# Fitting a helical minibinder to an Aspergillus inhibitor I9 domain

How can a helical protein cover a sheet that mixes oily and charged side chains? This site, on an inhibitor I9 domain-containing protein from Aspergillus subgen. Circumdati, sets aromatic and aliphatic groups, which favor burial, beside acidic groups, which need water or a polar partner.

Target sequence: MPVIVYVADREMFRDDDSIFHEILASHGIQKGDYEVELYATFPMLIFDELSDDVISELETIEVVQIERVD

Starting binder, 92 residues: SYEGLVRAAIYLIVQVHVTEHSSSMTPEEKVERLRELKEELEEVLEELEEVLEELREAGEEEEAEELALHVISSRQVIEKAEELMAKFAAQI

Predicted structure:
Amino acid sequence: MPVIVYVADREMFRDDDSIFHEILASHGIQKGDYEVELYATFPMLIFDELSDDVISELETIEVVQIERVD
Amino acid sequence: SYEGLVRAAIYLIVQVHVTEHSSSMTPEEKVERLRELKEELEEVLEELEEVLEELREAGEEEEAEELALHVISSRQVIEKAEELMAKFAAQI
Repeated sequence: MPVIVYVADREMFRDDDSIFHEILASHGIQKGDYEVELYATFPMLIFDELSDDVISELETIEVVQIERVD
Repeated sequence: SYEGLVRAAIYLIVQVHVTEHSSSMTPEEKVERLRELKEELEEVLEELEEVLEELREAGEEEEAEELALHVISSRQVIEKAEELMAKFAAQI
């Protein structure tokens, strides 16, 4: 089940040390493990799959919107 | 408030992409959903542009810069929705 993650903060995605990247790295997810589409300055990330644990952690970030794709 | 407008824009932007990648929707269903999403995003965009103008007139430069990014992203996704509608309409 694909998962879409939208990050509406330029520095959140650009900063490799941000909480966003710390959460992904803590679950073994690196750059290149997902597709990225850029709109203006905000990325749309497309994961082939993403565990519920990772989704729950990312959802604590206010500027992050996550949706599962049927 | 404009925080609510920003949340609405983000939601609509994400739903355009959810619709694009859906495996359960037919091309015709996608065109209709994209039309709805585009119309809603256009309404939100109009309100965002009004708030942006107000912020600029008030000298709130930092807030205006942040809001302008959401305006630009919303415009880009409206264009993508139009492109997707044409793409899926060709598959009907």

The binder's first helix lay against target Tyr6, Met44 and Glu67, and its third against target Tyr39, Ala40 and Phe42. Each variant made one or two swaps in the running best binder and was compared with it. All structures and binding outcomes here were predicted computationally, and none was measured.

## Lysine 80 to leucine

Lys80, on the third helix, formed a salt bridge with target Glu37 and touched target Tyr39. Leucine left the modelled interaction about the same and was not kept. It retained the ring contact without the charge pair, suggesting that the bridge contributed little.

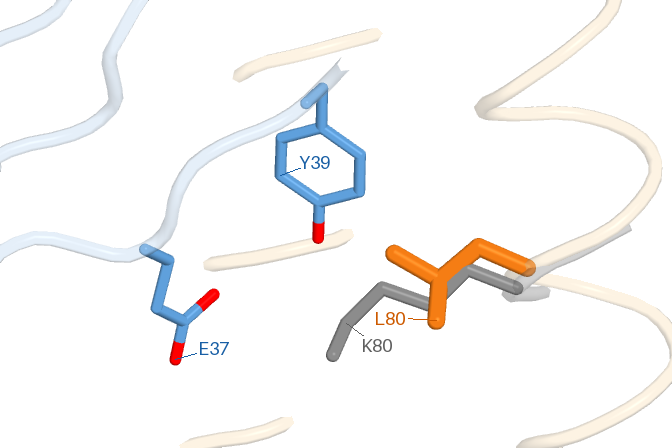
Lysine 80 to leucine, with the old side chain gray, the new one orange, and target Glu37 and Tyr39 blue. Here and below, any dashes link polar atoms that lie close in one sampled model; the description keeps to bonds found in a majority of the models.

## Serine 23 to glycine

The binder's loop residue Ser23 hydrogen-bonded to the backbone of target Asp70. Predicted binding held steady with glycine, so serine stayed. Gly23 bonded to the same residue backbone to backbone, which needs no side chain, while neighboring Ser24 lost its bond.

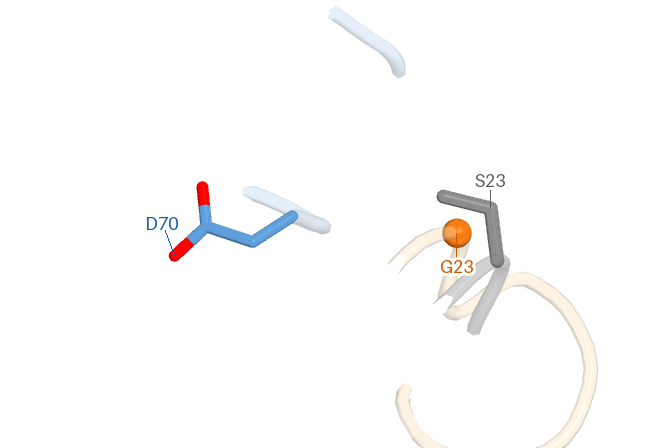
Serine 23 to glycine, beside target Asp70.

## Valine 18 to isoleucine

Val18, on the first helix, rested against target Glu67. Isoleucine brought no clear predicted change and was set aside. The larger side chain also reached target Ile4, and binder Ser73 met target Thr41, but these additions apparently counted for little.

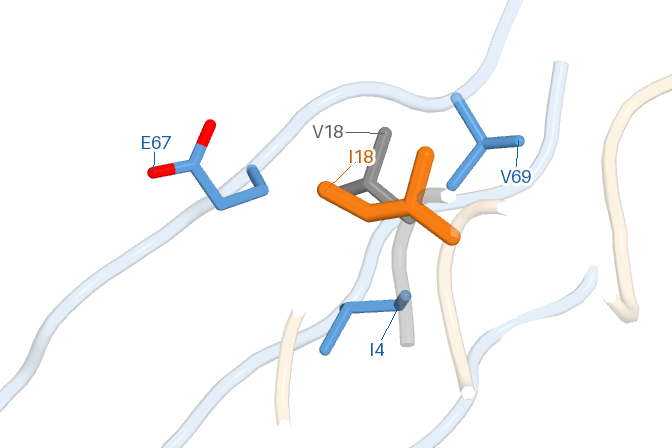
Valine 18 to isoleucine, with target Ile4, Glu67 and Val69.

## Glutamine 76 to aspartate

Gln76, on the third helix, touched target Tyr39 and Ala40 and hydrogen-bonded to the latter's backbone. With aspartate, the modelled interaction was comparable, and glutamine remained. The shorter residue kept only the Tyr39 contact, so that hydrogen bond seemed dispensable.

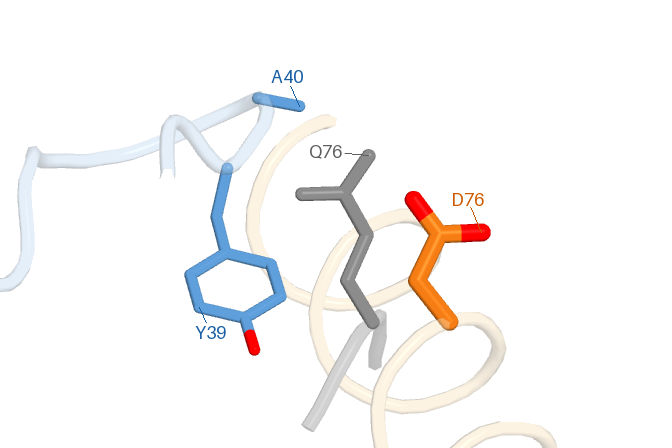
Glutamine 76 to aspartate, near target Tyr39 and Ala40.

## Tyrosine 11 to leucine and serine 22 to leucine

Tyr11, on the first helix, grazed target Glu67, while Ser22 in the loop hydrogen-bonded to target Asp70. Together the swaps gave a predicted loss and were dropped. The variant could not be placed reliably on the target. Losing serine's hydroxyl may have mattered, but neither swap was tested alone.

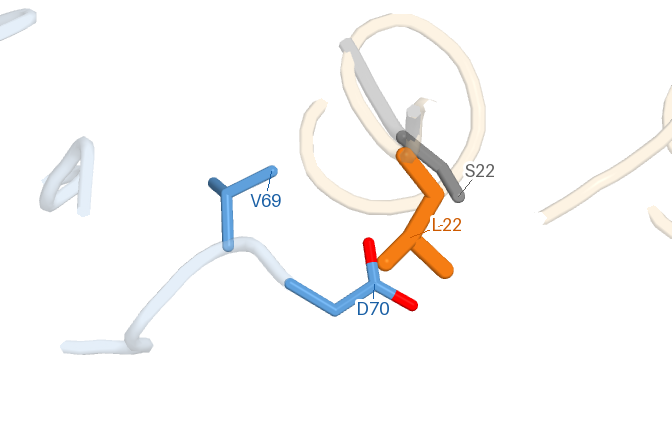
Serine 22 to leucine, overlaid on the earlier design's pose beside target Val69 and Asp70.

## Serine 73 to phenylalanine and lysine 80 to tyrosine

Ser73, on the third helix, lightly brushed target Tyr6 and the stretch from Tyr39 to Phe42; binder Lys80 met target Glu37 and Tyr39. The modelled interaction got weaker, and both swaps were discarded. No dependable binding geometry emerged. A ring at the closely surrounded position 73 may have caused crowding, although the new tyrosine could also have contributed.

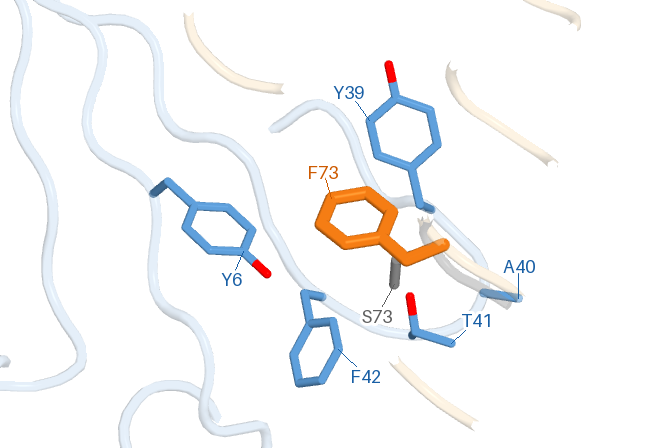
Serine 73 to phenylalanine, among target Tyr6, Tyr39, Ala40, Thr41 and Phe42.

## Isoleucine 13 to tyrosine

Ile13, on the first helix, leaned against target Tyr6. Tyrosine produced a predicted gain, and this variant became the running best. Tyr13 touched the same partner, so the contacts alone did not explain the gain, though one aromatic ring may have fitted better against another.

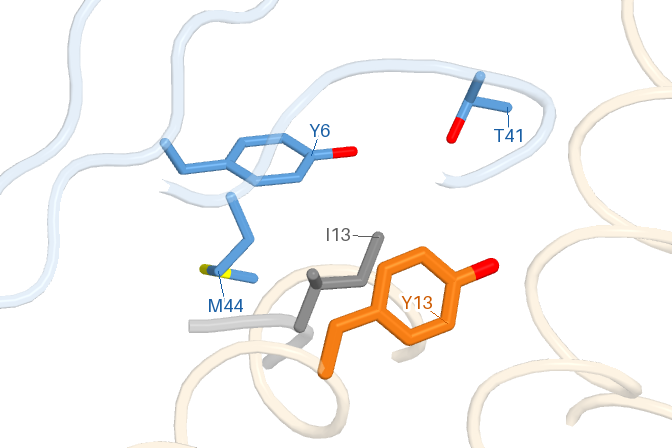
Isoleucine 13 to tyrosine, with target Tyr6, Thr41 and Met44.

## Leucine 69 to phenylalanine and isoleucine 72 to glutamate

On the third helix, Leu69 now only skimmed target Arg10, Ala40 and Thr41, while Ile72 sat against target Ala40. A large predicted loss followed, and neither swap was kept. The variant's placement was uncertain. Added bulk, or a charge beside the target's alanine methyl, could have been responsible.

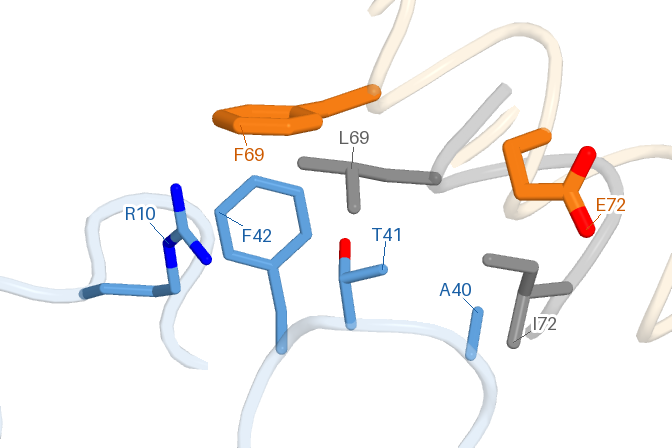
Leucine 69 to phenylalanine and isoleucine 72 to glutamate, near target Arg10, Ala40, Thr41 and Phe42.

## Isoleucine 72 to threonine and glutamate 83 to arginine

Binder Ile72 touched target Ala40, whereas Glu83, farther along the third helix, had no consistent partner. The modelled interaction got stronger, and both swaps joined Tyr13 in the running best. Thr72 still met Ala40, Arg83 made no lasting target contact, and binder Glu20 came near the like charge of target Glu37. These contacts did not explain the gain, and neither swap could be credited separately.

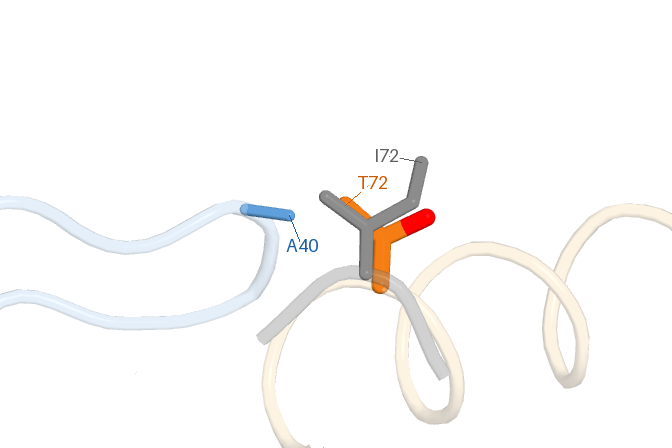
Isoleucine 72 to threonine, beside target Ala40.

## Serine 73 to leucine

Binder Ser73 now hydrogen-bonded to the backbones of target Ala40 and Thr41 and to the threonine's side chain, and touched target Phe42. Leucine made the modelled interaction much weaker and was rejected. It contacted target Tyr39 and Phe42 without those bonds, while binder Tyr13 and Val18 lost contact with target Phe42 and Glu67, respectively. Changes on the other helix suggested that its bulk had shifted the binder.

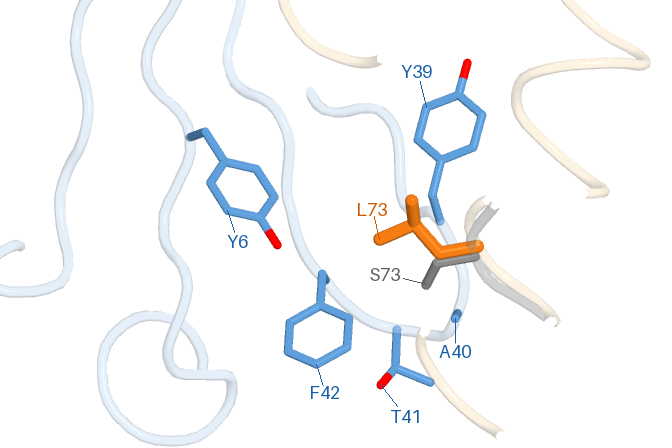
Serine 73 to leucine, among target Tyr6, Tyr39, Ala40, Thr41 and Phe42.

## Valine 77 to glycine

Val77, on the third helix, lay against target Tyr39. The predicted loss with glycine was large, so valine stayed. Gly77 had no stable contact, and binder His17 lost its hydrogen bond to Tyr39, although binder Ile10 and Tyr13 now reached that ring. Glycine probably left a gap and may also have loosened the helix.

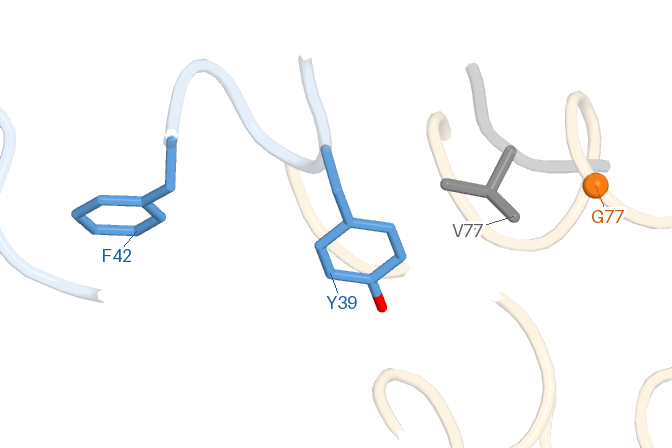
Valine 77 to glycine, with target Tyr39 and Phe42.

## Valine 18 to glutamine and glutamine 76 to methionine

Binder Val18 touched target Glu67 and Val69; binder Gln76 met target Tyr39 and bonded to the Ala40 backbone. This pair weakened the modelled interaction sharply and was abandoned. Without a trustworthy pose, the cause remained open. Position 76 had earlier tolerated losing its bond, which hinted at a cost from polarity at 18 without clearing methionine.

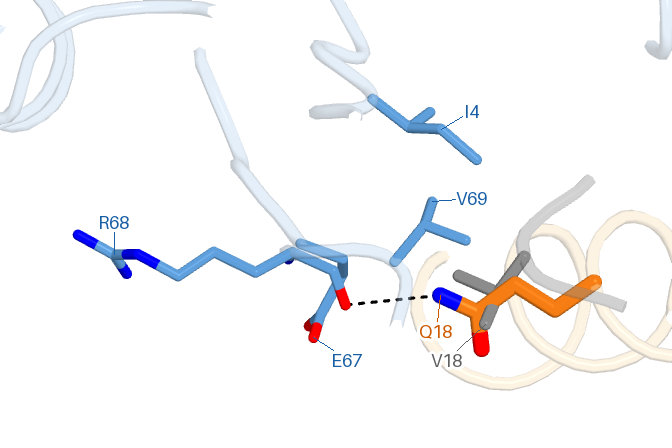
Valine 18 to glutamine, near target Ile4, Glu67, Arg68 and Val69.

## Valine 14 to arginine

Val14, on the first helix, contacted target Glu67. Arginine left predicted binding essentially unchanged and was not carried forward. It formed a salt bridge with Glu67 and a hydrogen bond to target Gln65. The cost of ordering a flexible side chain and stripping away its water may have offset both.

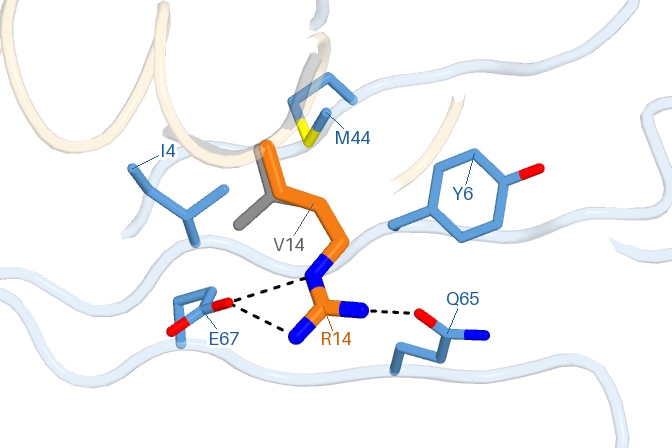
Valine 14 to arginine, with target Ile4, Tyr6, Met44, Gln65 and Glu67.

## Serine 73 to alanine

Binder Ser73 still held its hydrogen bonds to target Ala40 and Thr41 and its contact with target Phe42. Alanine brought a large predicted gain and entered the running best. Its methyl rested against target Tyr39. On the first helix, Ile10 gained contact with target Gln65, Val14 reached target Ile4, and Tyr13 moved from target Phe42 to Tyr6. A small, helix-favoring residue probably let both helices settle better, outweighing the lost bonds.

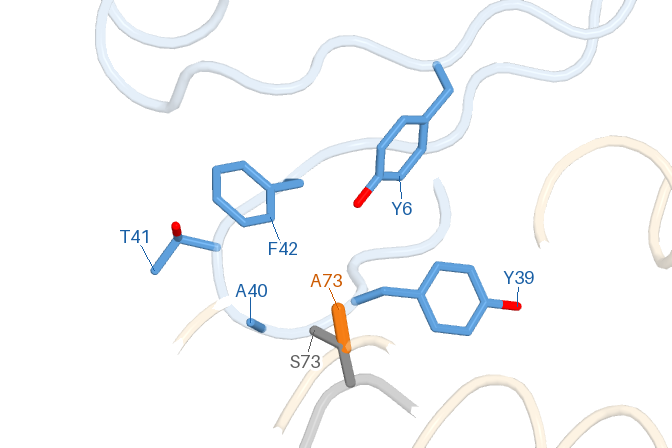
Serine 73 to alanine, among target Tyr6, Tyr39, Ala40, Thr41 and Phe42.

## Leucine 69 to methionine

Binder Leu69 now lay against target Ala40 and Phe42. The modelled interaction was similar with methionine, and leucine was retained. Met69 kept the Phe42 contact and traded target Ala40 for Thr41, apparently an even exchange.

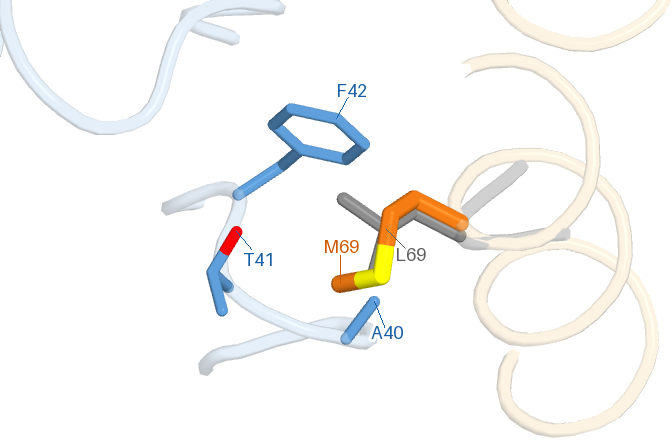
Leucine 69 to methionine, beside target Ala40, Thr41 and Phe42.

## Tyrosine 13 to glutamine and histidine 17 to proline

On the first helix, Tyr13 touched target Tyr6, while His17 contacted target Ile4, Tyr39 and Met44 and hydrogen-bonded to Tyr39. The result was a large predicted loss, leaving the running best unchanged. Gln13 turned to target Ala40 and Thr41, and Pro17 lost both interactions with Tyr39. Proline lacks the backbone hydrogen that helices rely on, making it a plausible cause, but removing the aromatic ring at 13 may also have hurt.

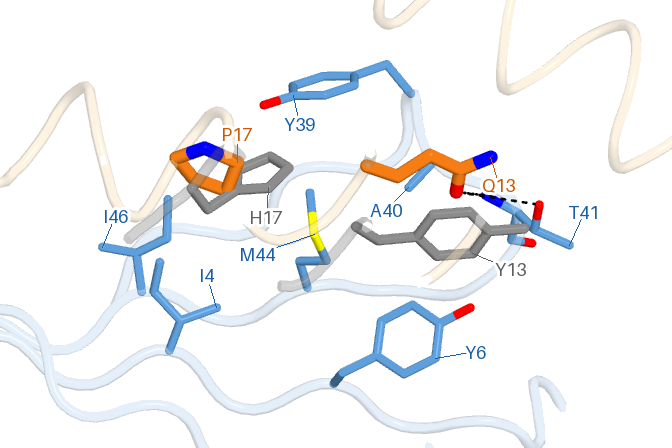
Histidine 17 to proline and tyrosine 13 to glutamine, with target Ile4, Tyr6, Tyr39, Ala40, Thr41 and Met44.

## Glutamine 15 to asparagine

Gln15, on the first helix, made only glancing contact with target Glu67. Asparagine was neutral for predicted binding and was not adopted. It had no regular target partner, as might be expected at a peripheral position, and binder Val18 lost its Glu67 contact at no evident cost.

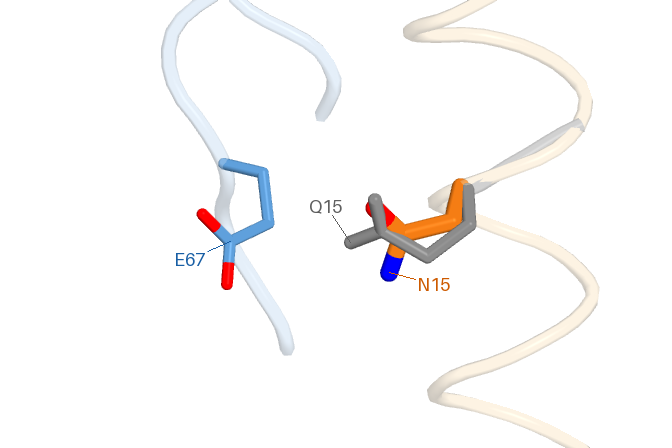
Glutamine 15 to asparagine, near target Glu67.

## Alanine 73 to isoleucine and glutamine 76 to lysine

Binder Ala73 and Gln76 both touched target Tyr39, and the glutamine also bonded to the backbone of target Ala40. The modelled interaction became far weaker, and the variant was discarded. Ile73 reached target Tyr39, Ala40 and Phe42, but Lys76 lacked the backbone bond and binder Thr72 lost contact with Ala40. Crowding at 73 would fit the earlier leucine result, though lysine's share was unknown.

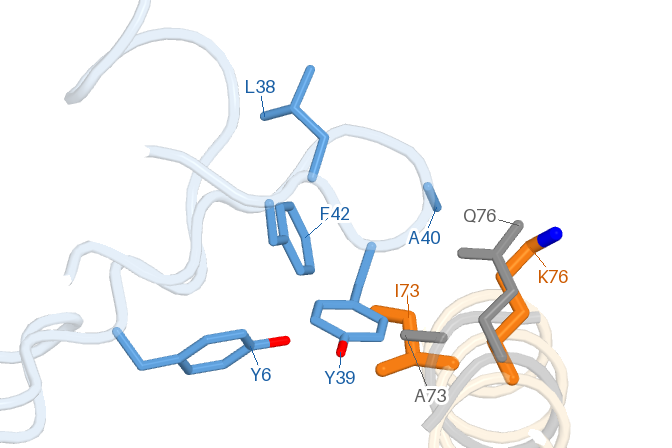
Alanine 73 to isoleucine and glutamine 76 to lysine, with target Tyr6, Leu38, Tyr39, Ala40 and Phe42.

## The final design

The overall best combined isoleucine 13 to tyrosine, isoleucine 72 to threonine, serine 73 to alanine and glutamate 83 to arginine. It showed a large predicted gain over the start, and its interface was modelled with confidence.

Final sequence: SYEGLVRAAIYLYVQVHVTEHSSSMTPEEKVERLRELKEELEEVLEELEEVLEELREAGEEEEAEELALHVTASRQVIEKAERLMAKFAAQI

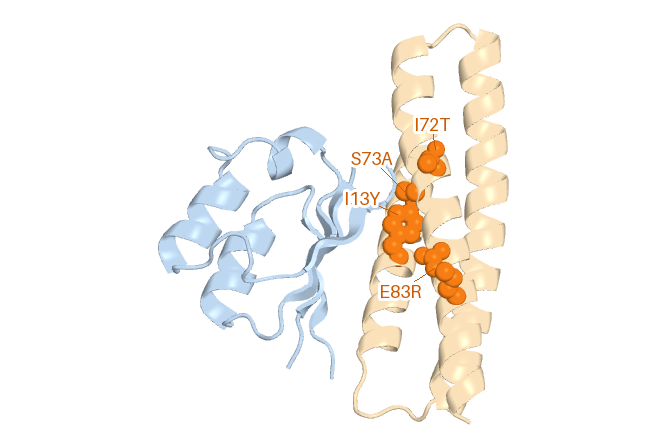
The final complex, with the target pale blue, the binder pale orange, and side chains that differ from the start as orange spheres.

## What this target wants from a binder

The predictions favored two helices fitted closely around target Tyr6 and Tyr39. On the first helix, that meant aromatic Tyr13 against target Tyr6, with His17 bonding to target Tyr39 and nonpolar Ile10 and Val18 alongside. On the third, it meant small Ala73 and nonpolar Val77 against target Tyr39, with leucine or methionine at 69 beside target Phe42. Binder Thr72 and Arg83 were supported only as a pair.

Polar contacts at binder positions 14, 76 and 80 could be added or removed by single swaps with little predicted effect. The predictions most clearly disfavored bulk at 73 and glycine at 77. Proline at 17, glutamine at 13 or 18, phenylalanine at 69 and glutamate at 72 also warranted caution, although each appeared only alongside another swap.